Target, a helix-turn-helix domain-containing protein from Alistipes (possibly a single domain of it): MNKKDQVNALISYFSNGNKTAFASKLGLKPQSISNWITRNTFDADLIFSKCEGVSAEWLLTGEGDMLINKTEAQREDSVTERSHIQELTQIIQNQAKVLLEQQRFINTHFPKAMREQISTPPLLDVEKSPDIEHIKD

Starting binder, a nanobody (VHH), numbered sequentially rather than by an antibody scheme: QVQLVETGGGLVQAGGSLRLSCATSGFTFSTSLLGWYRQAPGKERELVASINSNSNAMYADSVKGRFTISRDNAKNTISLEMNSLKPDDTAVYYCNILATRSSANKNWGQGTQVTVSS

Folding the sequences together gives this model.
């Protein structure tokens, strides 16, 4: 799902198809939402903070369900869960950013032939023997 | 398990009409946002129409005024009425869940082929 389709789905679900109401929910003017649709973009952090129950994975990838699956036992502690989901979302975003920077660093500082050598698991894999797999901490 | 089964596709001449149906199970239909997508050969799958729990519909600009999405909460189905069909509407049509509060593994169905001859 591209980002303009994600914005339209959010408007449909959270504001009953009303773009002006959706913009107000986010603290924006309606033209900001129109610009997101035209430019195929959105502010994921703003949506995540204002749209209760939106999946971070769906925001980042456009895949899967828009909404997180809540367990029935956890309904009263939803504020705490929302804060935890925000933290996990930030961790996932930071990890993705770090991985991208690592790939750019490798591509910039290492010739393709040398990059293949670095990517190949070294003989040091023996040091990560099955003993680690048997640890049940 | 979520199931989505598309039917009603076929071959039709330009200017003709078709009605697609989507039978669903395995999730809370009545509160879900559902939609129709299409994918033409060599193109990305695109959202064509969506319908929310209040029966409010949204449409892609390319189909506005020609297509009508509807839902039947008693039968757990959505439908797409397609009028004034054009060769550019030729695609495999899929239904899927855009948003649900129930647990759902999102899998695409086989879809239904719509072919519009000139």
């Amino acid at each position: 799902m591209n980002k303009k389709d994600q914005v339209n789905a959010l408007i449909s679900y959270f504001s009953n198809g009303n773009k002006t109401a959706f913009a107000s929910k986010l603290g924006l003017k309606p033209q900001s939402i129109s610009n997101w649709i035209t430019r195929n973009t959105f502010d994921a952090d703003l949506i995540f903070s204002k749209c209760e129950g939106v999946s971070a994975e769906w925001l980042l990838t456009g895949e899967g369900d828009m909404l997180i699956n809540k367990t029935e036992a956890q309904r009263e502690d939803s504020v705490t869960e929302r804060s935890h989901i925000q933290e996990l979302t930030q961790i996932i975003q930071n990890q993705a950013k770090v991985l991208l920077e690592q790939q750019r660093f490798i591509n910039t500082h290492f010739p393709k032939a040398m990059r293949e050598q670095i990517s190949t698991p070294p003989l040091l894999d023996v040091e990560k023997s099955p003993d680690i797999e048997h640890i049940k901490d | 398990q979520v199931q989505l089964v598309e039917t009603g596709g076929g071959l039709v001449q330009a200017g003709g009409s078709l009605r697609l149906s989507c039978a669903t199970s395995g999730f809370t239909f009545s509160t879900s946002l559902l939609g129709w997508y299409r994918q033409a050969p060599g193109k990305e799958r695109e959202l064509v129409a969506s319908i929310n729990s209040n029966s409010n519909a949204m449409y892609a600009d390319s189909v506005k005024g020609r297509f009508t999405i509807s839902r039947d909460n008693a039968k757990n189905t959505i439908s797409l009425e397609m009028n004034s069909l054009k060769p550019d509407d030729t695609a495999v049509y899929y239904c899927n869940i855009l948003a649900t509060r129930s647990s759902a593994n999102k899998n695409w169905g086989q879809g239904t082929q719509v072919t519009v001859s000139s």

The site joined two parts of the target. One ran from Met1 along a helical face (Asp5, Asn8, Ala9, Ser12, Tyr13) into a loop at Asn16 and Gly17, and the other was a loop stretch around Gly64 to Leu67. All structures and changes in binding described here were computed, and none was measured.

In the starting binder, Leu33 of CDR1 lay against target Ala9, Ser12 and Tyr13, while framework residues Tyr37 and Leu47 met Met1 and Asp5, respectively. CDR2 covered the end of the helix and the loop after it. CDR3 bridged the two parts of the site, with a hydrogen bond between the backbones of binder Leu98 and target Met66, and with binder Lys106 beside target Gly64. Each variant was built on the running best, initially this starting binder, and compared with it.

p.Asn56Phe + p.Thr100Ser: a far better binder, by prediction. In CDR2, Asn56 had rested against target Asn16, and Phe56 covered both Asn16 and Gly17. Glycine leaves its backbone exposed, which may have offered the flat ring a good surface to lie on. In CDR3, Ser100 kept the hydrogen bond that Thr100 had made through its backbone to target Asp65, while shedding a methyl group. The visible change was at position 56, but neither replacement was tested alone, so the gain belonged to the pair. Both were carried forward into the new running best.

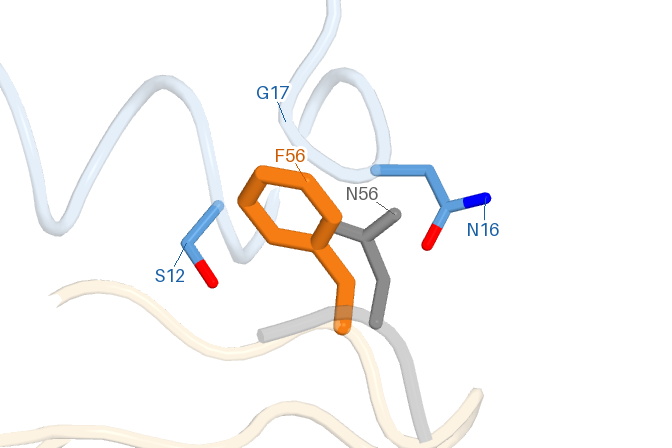
The p.Asn56Phe replacement beside target Ser12, Asn16 and Gly17, with the old side chain in gray, the new one in orange and target residues in blue. The close-ups each come from a single predicted structure, whose polar contacts are dashed; the text counts only contacts that most of the models share.

Judged against the running best, p.Asn52Lys was predicted to confer greatly diminished binding to the target. Asn52, in CDR2, had hydrogen-bonded to the backbone of target Ser12 and to Asn16. With lysine there, the binder could not be placed reliably, so there were no new contacts to read. A short amide can both donate and accept hydrogen bonds, and a long, charged side chain that only donates probably could not reproduce that arrangement. Asn52 was kept.

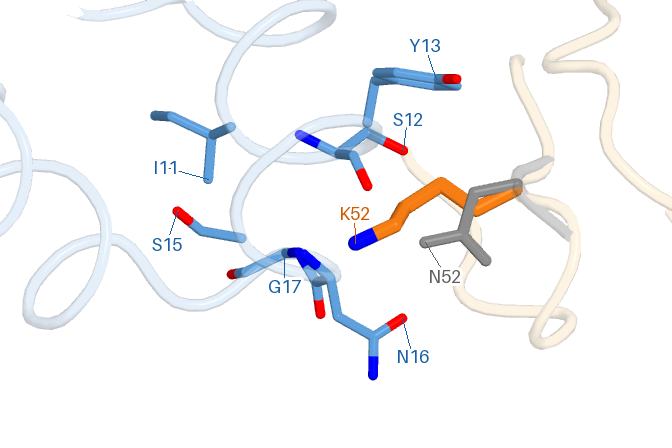
The p.Asn52Lys variant laid onto the earlier design's pose, near target Ser12, Tyr13, Asn16 and Gly17.

The affinity of the p.Leu33Phe + p.Arg101Gly variant was estimated to be lower than that of the running best. Phe33 kept the leucine's contacts with target Ala9, Ser12 and Tyr13 and also reached Met66. In CDR3, Arg101 had hydrogen-bonded to target Tyr13 and leaned on Leu67, whereas Gly101 made a backbone hydrogen bond to Asp65. Binder Ser100 and Ser103 also gained hydrogen bonds, to target Asp65 and Asn69, respectively. The added contacts did not account for the decline. Crowding by the ring, loss of the arginine or a looser loop could each have contributed, and neither replacement was retained.

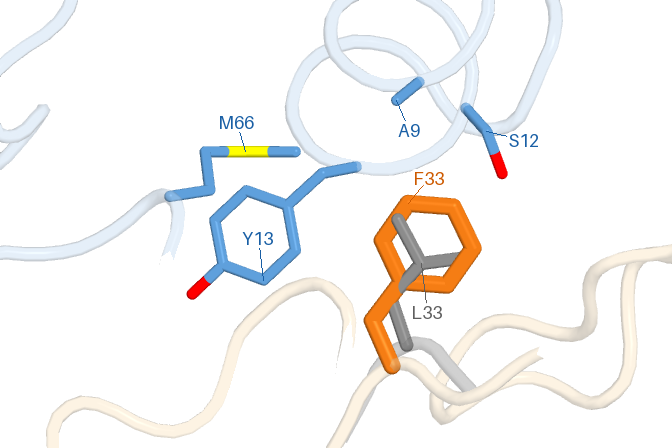
The p.Leu33Phe replacement with target Ala9, Ser12, Tyr13 and Met66.

Once p.Ala99Val was in the sequence, predicted affinity was much lower. The methyl group of Ala99, in CDR3, had nestled among target Tyr13, Met66 and Leu67, where the two parts of the site met. The valine variant gave no trustworthy model of the complex. Hydrophobic neighbors might seem to invite a larger hydrophobic residue, but the result suggested that alanine already filled the space. Extra bulk here might also have disturbed the backbone hydrogen bond of the adjacent Leu98. The replacement was dropped.

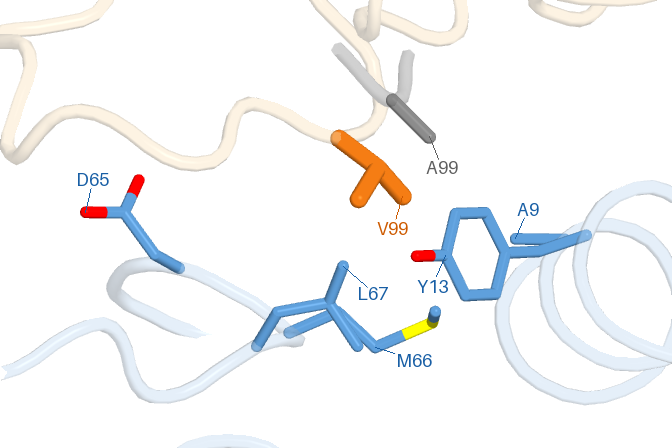
The p.Ala99Val replacement among target Ala9, Tyr13, Asp65, Met66 and Leu67.

What p.Ser100Phe produced in the calculation was far weaker binding. Ser100 had engaged target Asp65 through its backbone, and with phenylalanine the binding geometry became uncertain. A backbone hydrogen bond can in principle survive a change of side chain, but only if the loop holds its shape and stays close to the target. A large nonpolar ring near an acidic residue may have prevented that. Serine stayed.

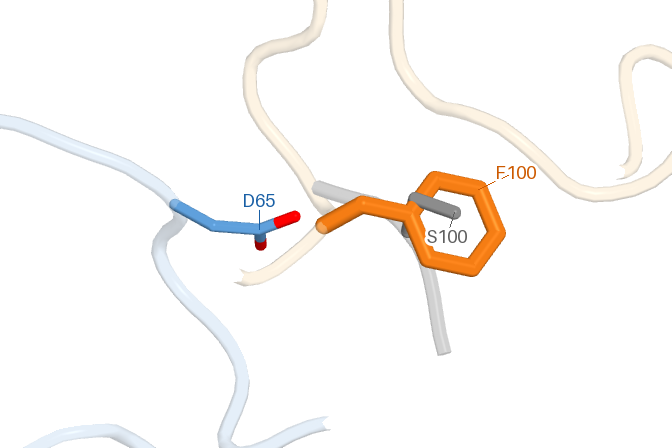
The p.Ser100Phe variant laid onto the earlier design's pose, with target Asp65.

Applied to the running best, p.Arg101Thr was predicted to be roughly binding-neutral. The arginine's hydrogen bond to target Tyr13 disappeared, and Thr101 only grazed Tyr13 and Leu67. The arginine's contacts therefore seemed to be worth little overall, perhaps because immobilizing a long, flexible side chain costs about as much as they returned. This cast some suspicion on Phe33 in the earlier pair, although glycine need not behave like threonine. With no clear gain, Arg101 remained.

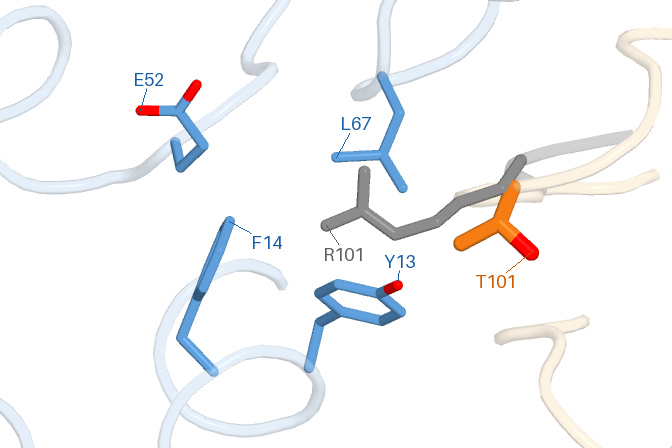
The p.Arg101Thr replacement near target Tyr13, Phe14, Glu52 and Leu67.

p.Ser100Leu + p.Ala104Ser: a much worse binder, as modelled. Both CDR3 positions had met target Asp65, Ser100 through its backbone hydrogen bond and Ala104 through side-by-side contact. No dependable placement emerged for the variant. Leucine added nonpolar bulk at position 100, as phenylalanine had, which made it a plausible cause, but the effect of the new hydroxyl at 104 could not be separated. Both replacements were discarded.

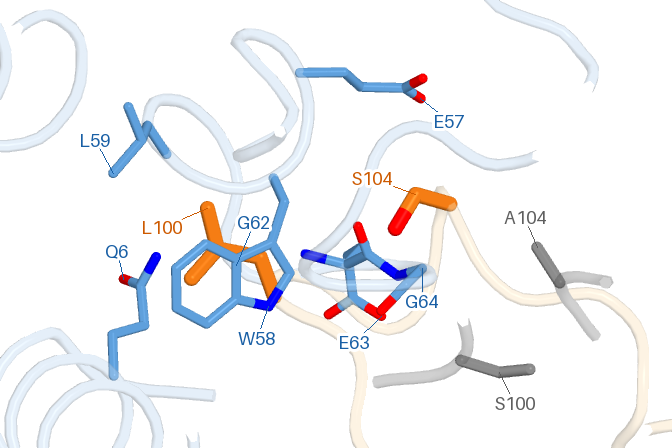
The p.Ser100Leu + p.Ala104Ser variant laid onto the earlier design's pose, with target residues including Trp58, Leu59, Glu63 and Gly64.

Judged against the running best, p.Ala99Thr conferred sharply diminished binding in the prediction. The fit of Ala99 against target Tyr13, Met66 and Leu67 again gave way to an unresolved binding mode. Threonine has nearly the shape of valine, with a hydroxyl in place of one methyl. Since the polar and nonpolar versions fared alike, size or branching next to the backbone was a likelier obstacle than polarity. Ala99 was kept.

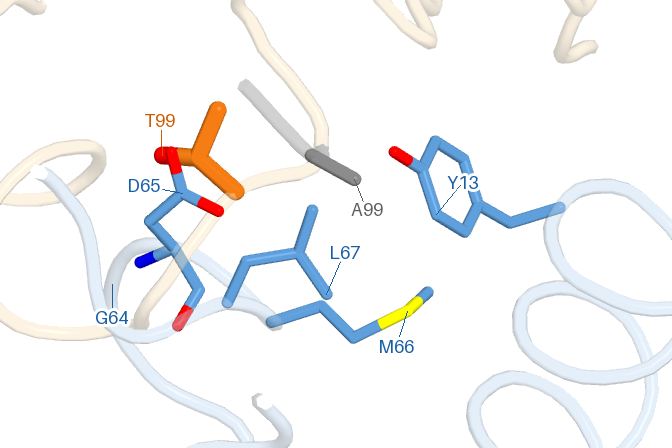
The p.Ala99Thr variant laid onto the earlier design's pose, beside target Tyr13, Asp65, Met66 and Leu67.

The p.Ser100Ile variant's affinity for the target was estimated to be far below that of the running best. The model did not settle on a credible complex, leaving the fate of the backbone hydrogen bond to target Asp65 unknown. Branching alone was a poor explanation here, because the starting Thr100 was also branched and had made that bond. The greater size of isoleucine, or its lack of a hydroxyl, fitted the results better. The running best was unchanged.

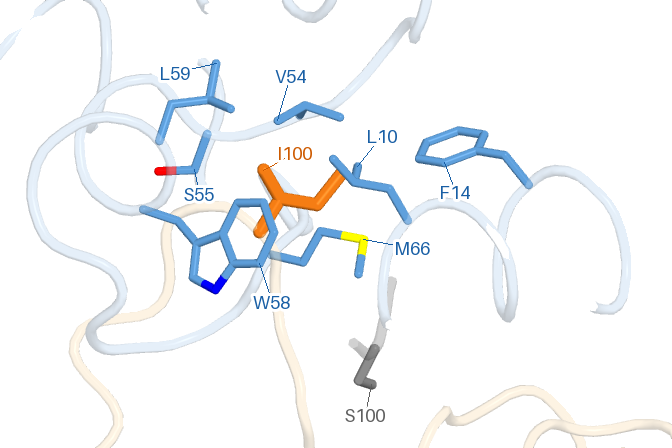
The p.Ser100Ile variant laid onto the earlier design's pose, with target residues including Leu10, Phe14, Trp58, Leu59 and Met66.

With p.Asn52Tyr + p.Ser100Asn in the sequence, affinity was expected to be much lower. Asn52 had bonded to target Ser12 and Asn16, and the backbone of Ser100 to Asp65, but the variant's position on the target was too uncertain to interpret. Both replacements enlarged residues that had already responded badly to enlargement, so either could have been responsible. In particular, this variant could not show whether asparagine alone was tolerated at 100. Neither was carried forward.

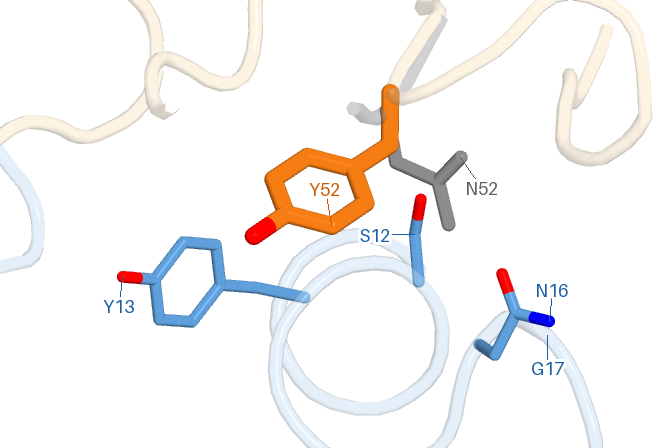
The p.Asn52Tyr replacement laid onto the earlier design's pose, by target Ser12, Tyr13, Asn16 and Gly17.

What p.Met58Phe produced was tighter predicted binding. In the running best, Met58 of CDR2 had touched target Asn8 and Ser12. Phe58 kept only the Asn8 contact, while the binder's nearby Phe56 picked up Ser12. The helix face was thus shared differently between the residues, with little sign of wider coverage. A rigid ring may have fitted it at less cost than flexible methionine, or helped to seat Phe56. This variant became the running best.

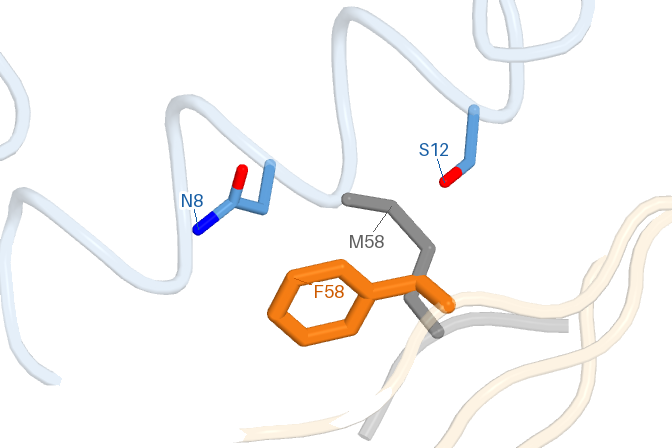
The p.Met58Phe replacement with target Asn8 and Ser12.

Applied to the running best, p.Ser103Gly favored binding in the model. Ser103, in CDR3, had only brushed target Asp65 and Asn69, and Gly103 did the same, so the contacts did not explain the gain. Glycine can adopt backbone angles that strain other residues, and it may have let the loop turn more comfortably. The replacement was carried forward.

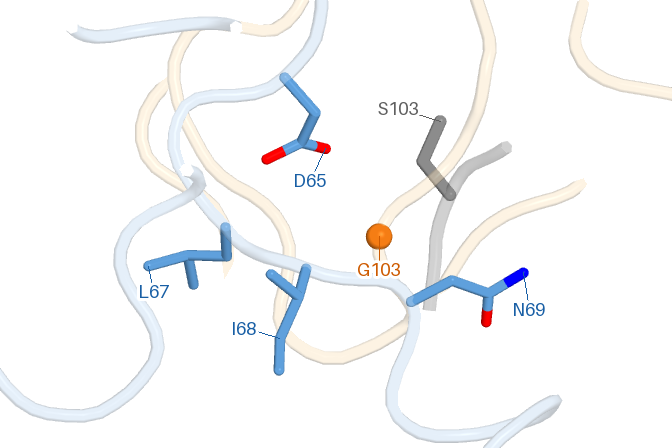
The p.Ser103Gly replacement, with the old binder laid onto the new pose near target Asp65, Leu67, Ile68 and Asn69.

p.Asn52Ser + p.Asn54Ser: predicted to be a far worse binder. Asn52 had hydrogen-bonded to the target's Ser12 backbone and to Asn16, and Asn54, also in CDR2, had both bonded to Asn16 and rested against it. The serines made only faint contact with those residues, and the hydrogen bonds were gone. A contact gained between binder Arg101 and target Leu67 did not compensate. Serine is polar too, but was probably too short to reach the same partners. The loss could not be divided between the positions, and both asparagines stayed.

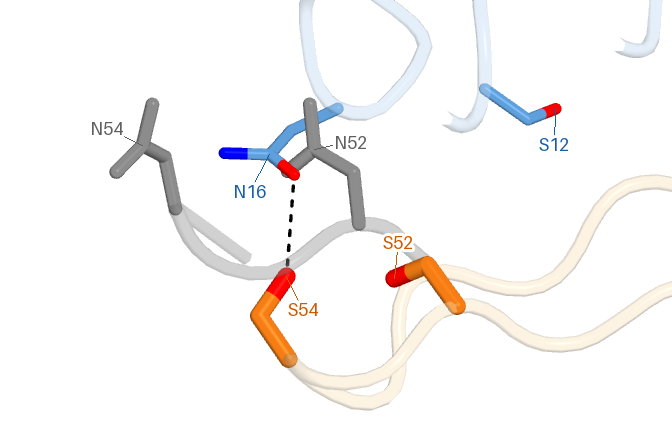
The p.Asn52Ser + p.Asn54Ser replacements facing target Ser12 and Asn16.

Judged against the running best, p.Ser50Gly was computed to confer diminished binding. Ser50, in CDR2, had been only marginally in touch with target Ser12, and Gly50 had no consistent contact. The effects showed up in other binder residues: Phe58 gained target Ala9 and Ser12, while Leu33 lost Ser12 and Phe56 lost Asn16. This suggested that the small serine had been supporting its neighbors, which shifted in its absence. Ser50 was retained.

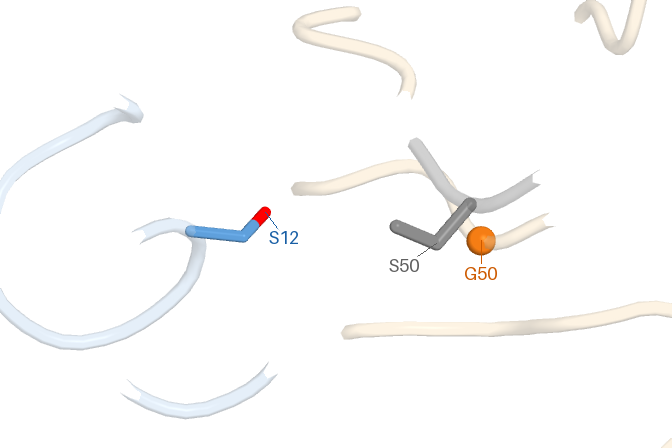
The p.Ser50Gly replacement beside target Ser12.

The affinity of the p.Ser102His variant was estimated to be much lower than that of the running best. Ser102, in CDR3, had just skimmed target Asn69, yet with histidine no convincing bound arrangement was found. So slight a contact did not explain so large a loss. The ring may have crowded the target or altered the shape of the loop. The replacement was not kept.

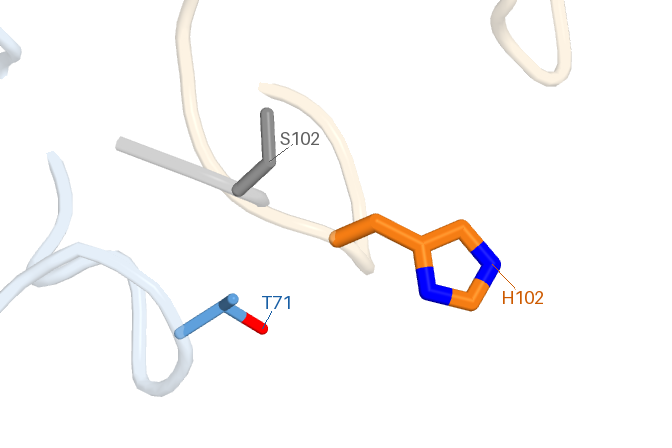
The p.Ser102His replacement, shown with target Thr71.

The best design overall carried p.Asn56Phe + p.Met58Phe + p.Thr100Ser + p.Ser103Gly. It was predicted to bind far better than the starting binder, and its interface was modelled with confidence.

Final sequence: QVQLVETGGGLVQAGGSLRLSCATSGFTFSTSLLGWYRQAPGKERELVASINSNSFAFYADSVKGRFTISRDNAKNTISLEMNSLKPDDTAVYYCNILASRSGANKNWGQGTQVTVSS

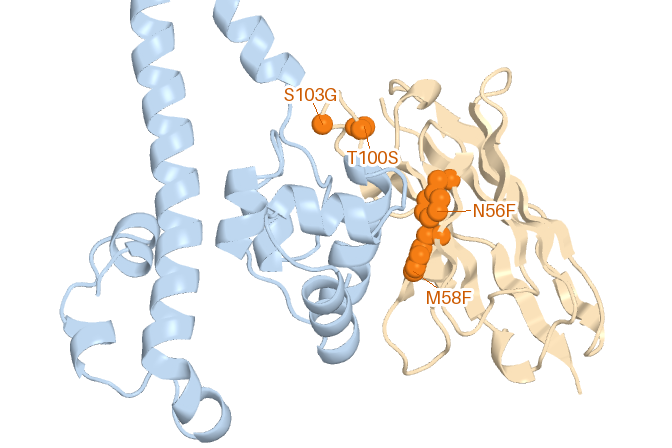
The whole final complex, with the target in pale blue, the binder in pale orange and the side chains that differ from the start as orange spheres.

Against this target, the predictions favored a CDR2 that combined amides with aromatic rings. Asn52 and Asn54 supplied hydrogen bonds around target Asn16, with Asn52 also holding the Ser12 backbone. Phe56 covered Ser12, Asn16 and Gly17, and Phe58 lay against Asn8, with Ser50 apparently supporting the arrangement. Binder Leu33 on the helix face, Tyr37 at Met1 and Leu47 at Asp5 completed that side, although the two framework residues were never varied.

In CDR3, the predictions favored close backbone contact and small side chains: Leu98 bonded to the target's Met66 backbone, alanine at 99 among Tyr13, Met66 and Leu67, a small hydroxyl-bearing residue at 100 beside Asp65, serine at 102 and glycine at 103. Position 101 accepted arginine or threonine about equally. The changes they disfavored were added bulk at 99, 100 or 102, lysine at 52, shortening both CDR2 asparagines together, and removing the side chain at 50.